Biochemist: The target is ferredoxin, a small iron-sulfur protein that carries electrons. Its sequence is: MIKYNILHYKEDCISCGACAAICPDFWEMDEEGMAHLKESHKVEDHWERQINSEDSRARNQEAAEACPVNIIKLQKID

The starting design is a 73-residue helical minibinder: SNYMVRLMILLIRIMIRRIRELARRGDPRARRLVRRARRNRRAMIRRLEREGASERELERFRREWRRFEREVQ

Folding the sequences together gives this model.
Amino acid sequence: MIKYNILHYKEDCISCGACAAICPDFWEMDEEGMAHLKESHKVEDHWERQINSEDSRARNQEAAEACPVNIIKLQKID
Amino acid sequence: SNYMVRLMILLIRIMIRRIRELARRGDPRARRLVRRARRNRRAMIRRLEREGASERELERFRREWRRFEREVQ
């Protein structure tokens, strides 16, 4: 089973909207214009959400690669 | 692929604007964002190559990146 954790360093978002345009099922723009990872929770200085399918991994990889400041990370877990 | 190049150029312009705004306020995020962007340059080029960007299109990206470097110093 594939498991990944998505990390988002929201404070450093430049409000470009790329992730939400590419992957709207996971990403939205909040009322302050910052990107937000849907169904995530804050851990220290970033937001996290666990995913467990290759489809979700691939979609979020596209969003991560579009982020010009590279604040979306995918970490494989067990 | 033409779409991805146009998107990346737009993203570079947005980065410049945001970083300069933060720098004018003395916000430490300005320097952090410059470092993040620089580390990401190679990945952006690889993405354009995967999407089939031509050499002309890659040169458009490189030109815009040189603008980024001038504007955020």

What is the site like?

Structural biologist: It consists mainly of two target loops, Glu11 to Cys16 and Cys67 to Ile71, and the neighbouring helices, and it mixes acidic and nonpolar side chains. However plausible, the structures and binding effects here are all computed, not measured.

Biochemist: Binder Arg32 forms salt bridges with target Glu11 and Asp12, and binder Asn40 hydrogen-bonds to the backbone of target Cys67 and Pro68. Should I worry about R32Q+N40T?

Structural biologist: Yes, binding is predicted to worsen greatly, and no reliable pose emerges. Glutamine lacks the charge and threonine may not reach the backbone, but their effects cannot be separated.

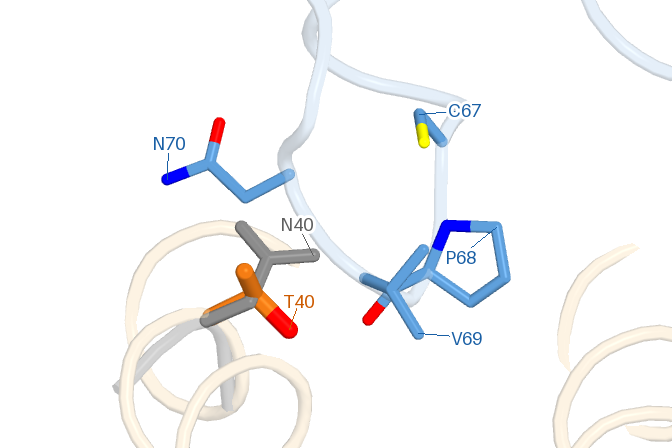
N40T overlaid on the parent's pose, with the old side chain gray, the new one orange and target Cys67 to Asn70 blue. Each close-up shows one of several predicted models, with close polar atoms joined by dashes; the discussion ignores those that don't recur across predictions.

Biochemist: Binder Arg29 lies against target Glu11 and hydrogen-bonds to its backbone. Does R29N make a weaker binder?

Structural biologist: Yes, a far weaker one in the prediction, with no dependable placement. Asparagine is probably too short, and it gives up a positive charge beside an acidic loop.

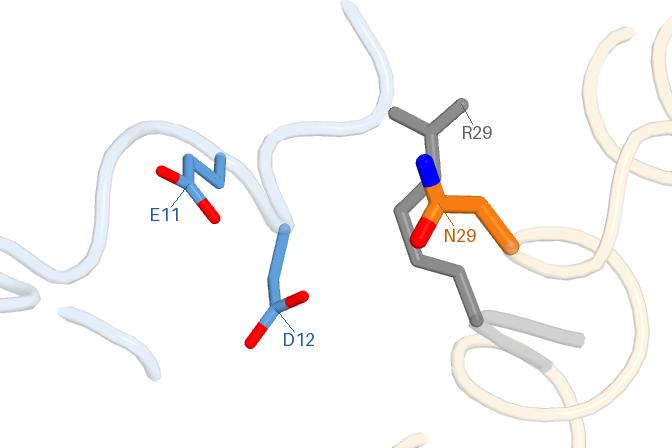
R29N with target Glu11 and Asp12.

Biochemist: Binder Arg18 rests on target Ile14, while binder Arg32 pairs with that acidic loop. Does R18L+R32H lose or gain affinity?

Structural biologist: It loses much of its predicted affinity, and its pose is uncertain. Removing two long, positive side chains plausibly suits this surface poorly, though either replacement could dominate.

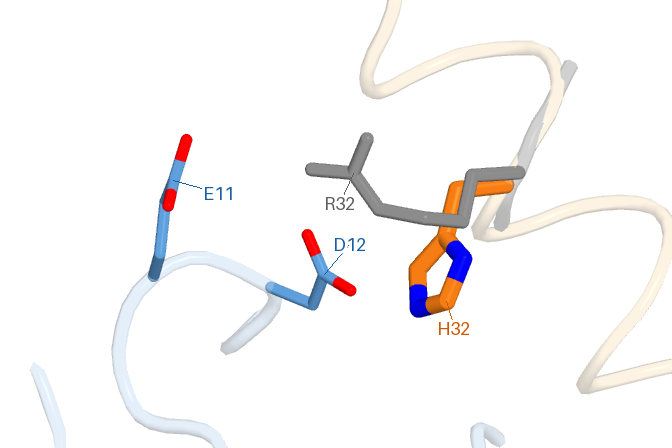
R32H overlaid on the parent's pose, with target Glu11 and Asp12.

Biochemist: Binder Met4 has no steady contact, and binder Leu33 touches target Asp12, Ile14 and Val69. True or false: M4K+L33V binds less well than the parent, our best design so far.

Structural biologist: False; it is predicted to bind better and becomes the parent. Lys4 grazes target Glu62, Val33 keeps the Asp12 contact, and binder Arg47 gains packing and a backbone hydrogen bond at target Glu65. Added charge or a closer fit could be responsible.

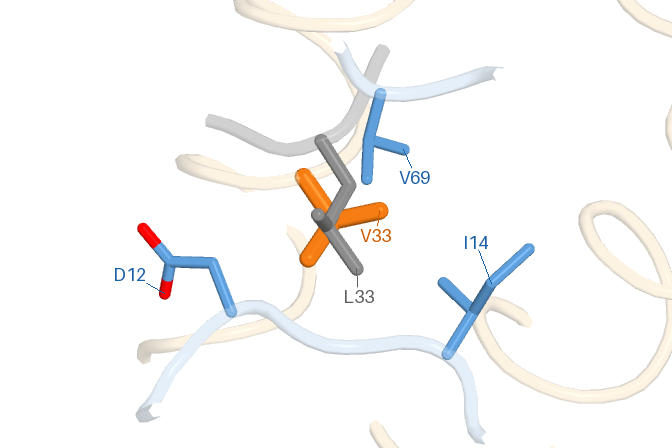
L33V with target Asp12, Ile14 and Val69.

Biochemist: R18Y replaces the arginine lying on target Ile14. Should I fear for binding?

Structural biologist: Yes, it is predicted to deteriorate sharply, leaving no trustworthy pose. A rigid, neutral ring seems a poor substitute for a flexible, charged chain.

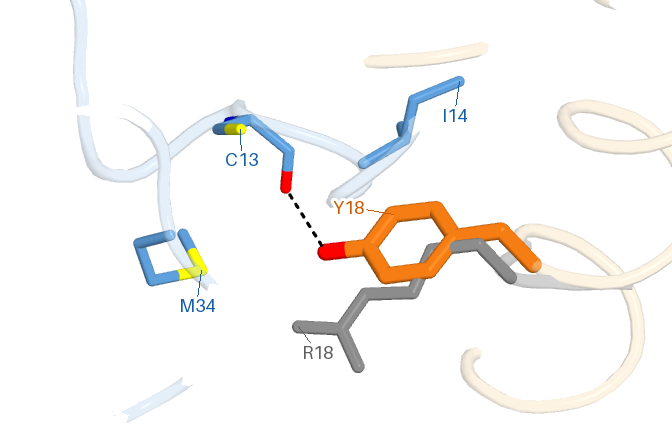
R18Y with target Cys13, Ile14 and Met34.

Biochemist: Binder Ile14 touches target Cys16, while binder Arg60, on the third helix, has no steady partner. Does I14Q+R60E weaken binding?

Structural biologist: Yes, modelled binding is much weaker and the placement unresolved. Glutamine may spoil a nonpolar contact, and glutamate may reduce attraction to the acidic site.

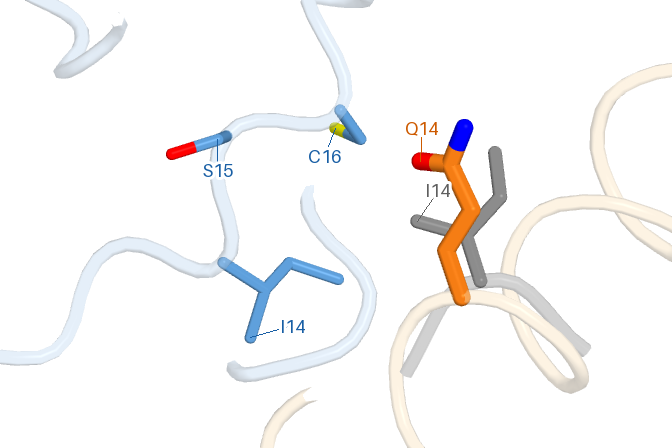
Binder I14Q with target Ile14, Ser15 and Cys16.

Biochemist: Binder Ala43 makes no lasting contact, and binder Arg50 forms a salt bridge with target Glu65. Does A43E+R50E gain or lose affinity?

Structural biologist: It is predicted to lose a great deal, with no clear pose. Repulsion from Glu65 is a likely cause, although neither replacement is tested alone.

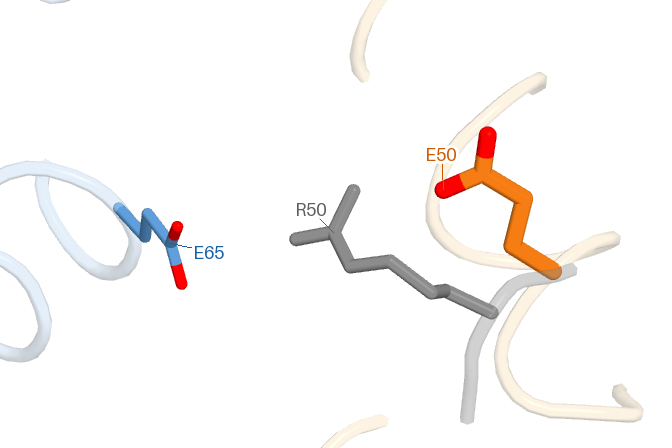
R50E with target Glu65.

Biochemist: Binder Val33 touches target Asp12. Binder Arg36 bridges to that aspartate and lies against target Tyr9, Val69 and Ile71. True or false: V33L+R36V falls short of the parent.

Structural biologist: True, it is expected to bind far less well. The pose shifts, with Leu33 brushing target Ser15 and Met34 and Val36 touching Asp12. Binder Arg18 loses its packing and Arg29 its hydrogen bond. Leu33 is compatible with the starting design, so I suspect the short valine or the combination.

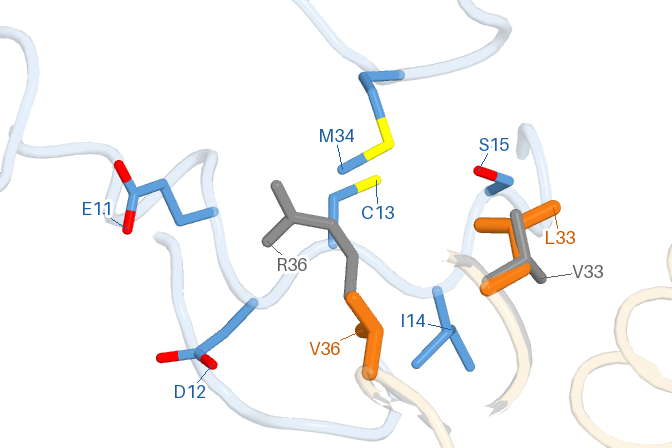
V33L+R36V with target Glu11 to Ser15 and Met34, the parent overlaid on the candidate's pose.

Biochemist: N40G removes the side chain bonded to the backbone of target Cys67 and Pro68. Is that cause for concern?

Structural biologist: Yes, predicted binding falls steeply, and the candidate has no settled pose. Glycine cannot supply those side-chain hydrogen bonds and may also loosen the second helix.

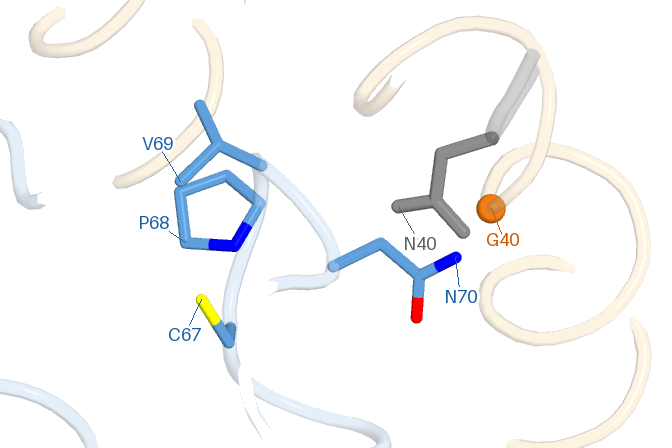
N40G with target Cys67 to Asn70.

Biochemist: Binder Met15 nestles against target Ile14, Pro68 and Val69. Does M15I give a weaker binder?

Structural biologist: Yes, much weaker by prediction, and it cannot be placed reliably. Isoleucine branches near the backbone and may fit between the loops less readily than flexible methionine.

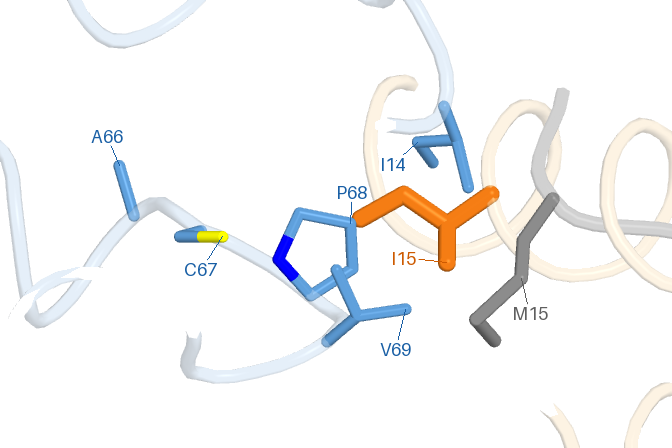
M15I overlaid on the parent's pose, with target Ile14, Pro68 and Val69.

Biochemist: Binder Lys4 just reaches target Glu62, and binder Asn40 holds the backbone at target Cys67 and Pro68. Which way does K4L+N40G move affinity?

Structural biologist: Computed affinity drops a long way, again without a credible pose. N40G does that alone, so this says little about position 4.

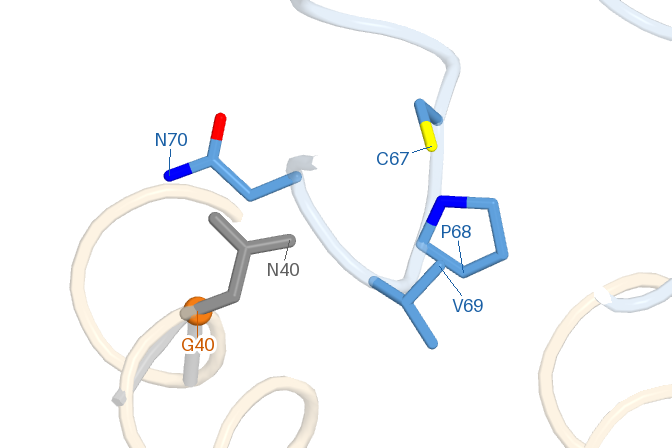
N40G overlaid on the parent's pose, with target Cys67 to Asn70.

Biochemist: Binder Leu11 contacts target Cys16, Ala18 and Pro68, and binder Ile14 also meets Cys16. True or false: L11A+I14M binds less well than the parent.

Structural biologist: False; modelled binding improves, and both replacements are carried forward. Ala11 retains Cys16 and Pro68, and Met14 retains Cys16. Binder Lys4 now touches target Ile22 and forms a salt bridge with Glu62, while binder Leu7 reaches target Ala21. Binder Met15 loses target Val69, and binder Arg47 its bond to the target's Glu65 backbone. Alanine may let the first helix settle closer, but methionine could contribute too.

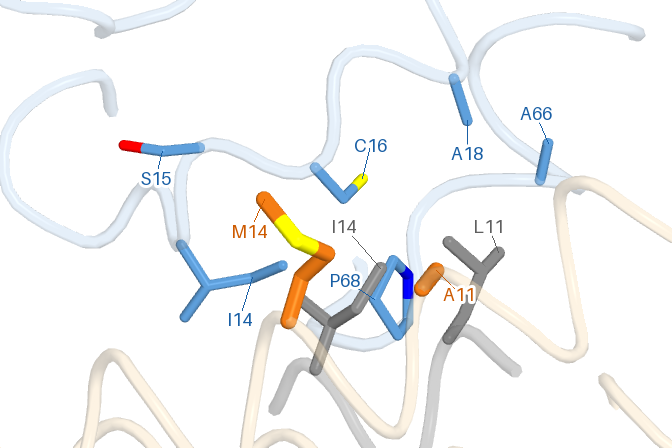
L11A+I14M with target Cys16, Ala18 and Pro68.

Biochemist: Binder Arg29 holds the backbone of target Glu11. Binder Arg47 bonds to the backbone of target Glu62 and pairs with Glu65. Should R29H+R47N worry me?

Structural biologist: Yes, binding is predicted to be far worse. In a different pose, His29 meets target Glu32, and Asn47 hydrogen-bonds to target Asn70 and the Pro68 backbone. These contacts apparently cannot make up for the arginines' reach and charge.

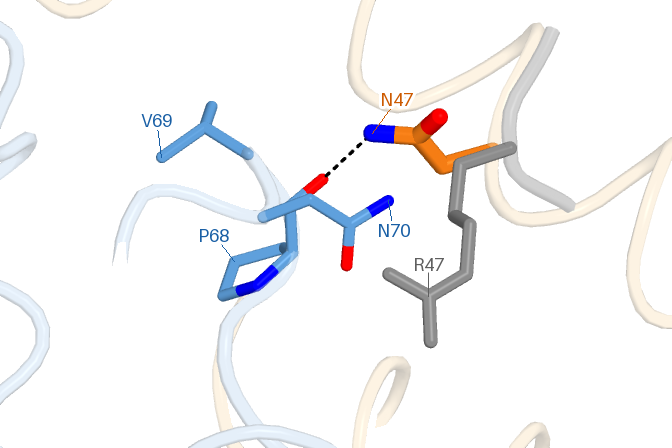
R47N with target Pro68 to Asn70, the parent overlaid on the candidate's pose.

Biochemist: Binder Met8 sits on target Ala66. Does M8K weaken the binder?

Structural biologist: Yes, the predicted weakening is large. Lys8 only skims target Glu65 and Ala66, binder Lys4 leaves target Ile22, and binder Arg47 loses its backbone bond. Despite the nearby acid, this position seems to need nonpolar packing.

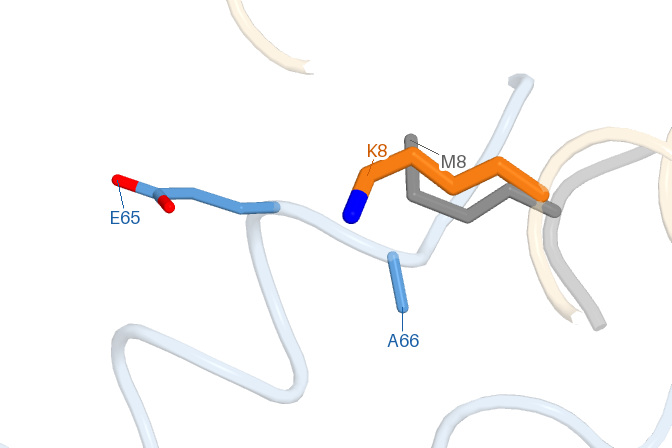
M8K with target Glu65 and Ala66.

Biochemist: Binder Leu7 touches target Ala21. Does L7I lose or gain affinity?

Structural biologist: It gains predicted affinity and becomes the parent. Ile7 contacts target Ala18, Ala21 and Ile22, so moving the branch point probably fits this nonpolar helix face better.

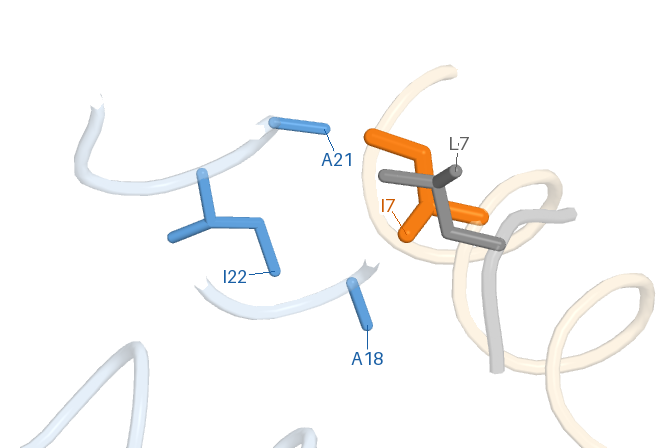
L7I with target Ala18, Ala21 and Ile22.

Biochemist: Binder Met15 now lies against target Ile14 and Pro68. True or false: M15I binds less well than this parent.

Structural biologist: True, far less well in the prediction. Ile15 keeps both partners and binder Arg18 gains a bond to the backbone of target Cys13, but binder Ile7 loses target Ile22. The contacts hardly explain so large a drop.

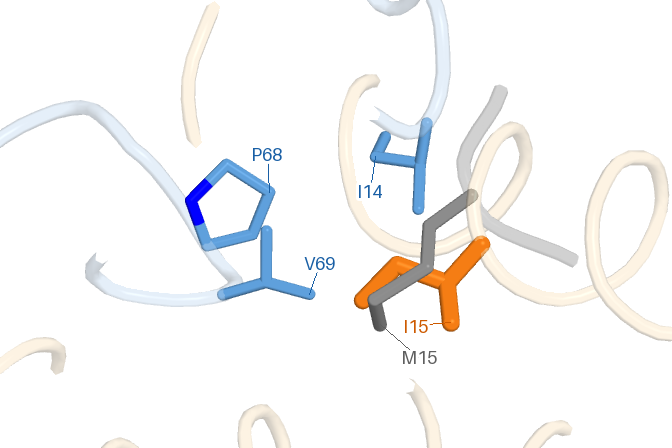
M15I with target Ile14, Pro68 and Val69.

Biochemist: Binder Val34 has no steady contact, while binder Arg36 bridges to target Asp12 and leans on Val69 and Ile71. Should I be uneasy about V34L+R36L?

Structural biologist: No, predicted binding is about the same, and the parent stays. Leu34 still has no steady partner, and Leu36 touches Asp12 and Val69. Binder Met15 regains target Val69, while binder Arg29 and Val33 lose their contacts. Nonpolar packing may offset the missing salt bridge.

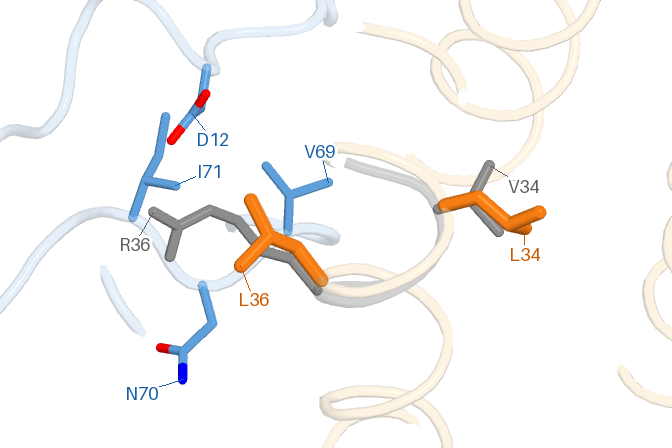
V34L+R36L with target Asp12, Val69 and Ile71.

Biochemist: Binder Leu22 lacks a steady contact, and binder Arg50 pairs with target Glu65. Is L22W+R50E a weaker binder?

Structural biologist: Yes, it is computed to be far weaker. The binder adopts another pose, with Trp22 against target Ser15 and Gly33 and Glu50 unpartnered. Both candidates containing R50E fare badly, which suggests the charge reversal matters, though tryptophan may share the blame.

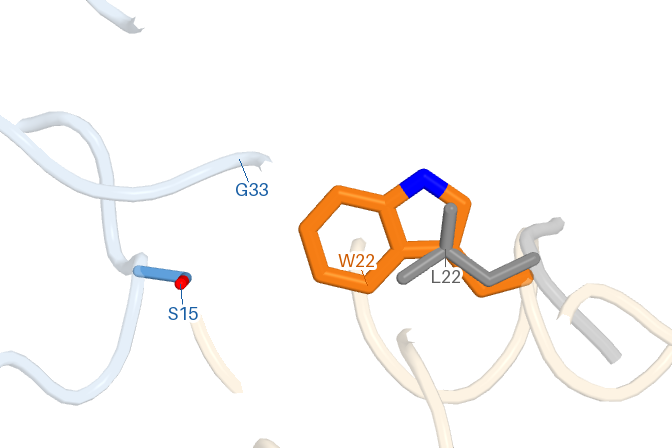
L22W with target Ser15 and Gly33, the parent overlaid on the candidate's pose.

Biochemist: Which design comes out best overall?

Structural biologist: The one carrying M4K+L7I+L11A+I14M+L33V, which has a confidently modelled interface and is predicted to bind far better than the start. Its sequence is: SNYKVRIMILAIRMMIRRIRELARRGDPRARRVVRRARRNRRAMIRRLEREGASERELERFRREWRRFEREVQ

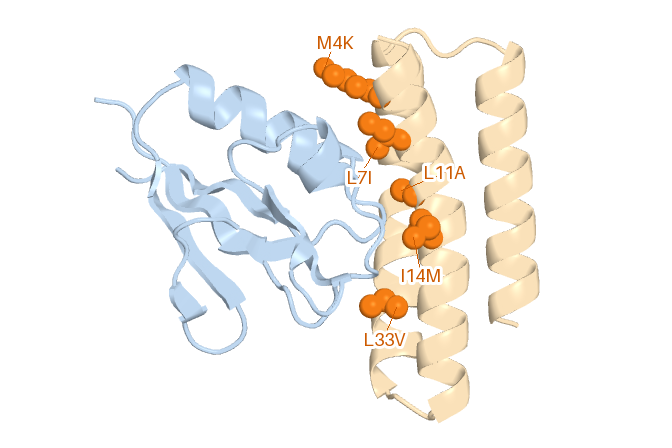
The final complex, with the target pale blue, the binder pale orange and side chains that differ from the start as orange spheres.

Biochemist: What does this target want from a binder?

Structural biologist: On the first helix, the predictions favor well-fitted nonpolar side chains: Ile7 against target Ala18, Ala21 and Ile22, Met8 on target Ala66, Ala11 and Met14 together over target Cys16, and Met15 between target Ile14 and Pro68. Binder Lys4 and Arg18 flank that strip with positive charge.

On the second helix, they favor long, positive side chains, with Arg29 and Arg32 at the target's Glu11 and Asp12 loop and Arg47 and Arg50 at target Glu65, though only Arg29 among these is tested alone. Between them, binder Asn40 supplies an amide for the backbone of target Cys67 and Pro68. Valine serves at binder position 33, and position 36 accepts arginine or, alongside V34L, leucine.

They argue against adding glutamates facing this acidic site, putting lysine at binder position 8 or isoleucine at 15, stripping the amide from 40, and giving up the arginines at 18 and 29.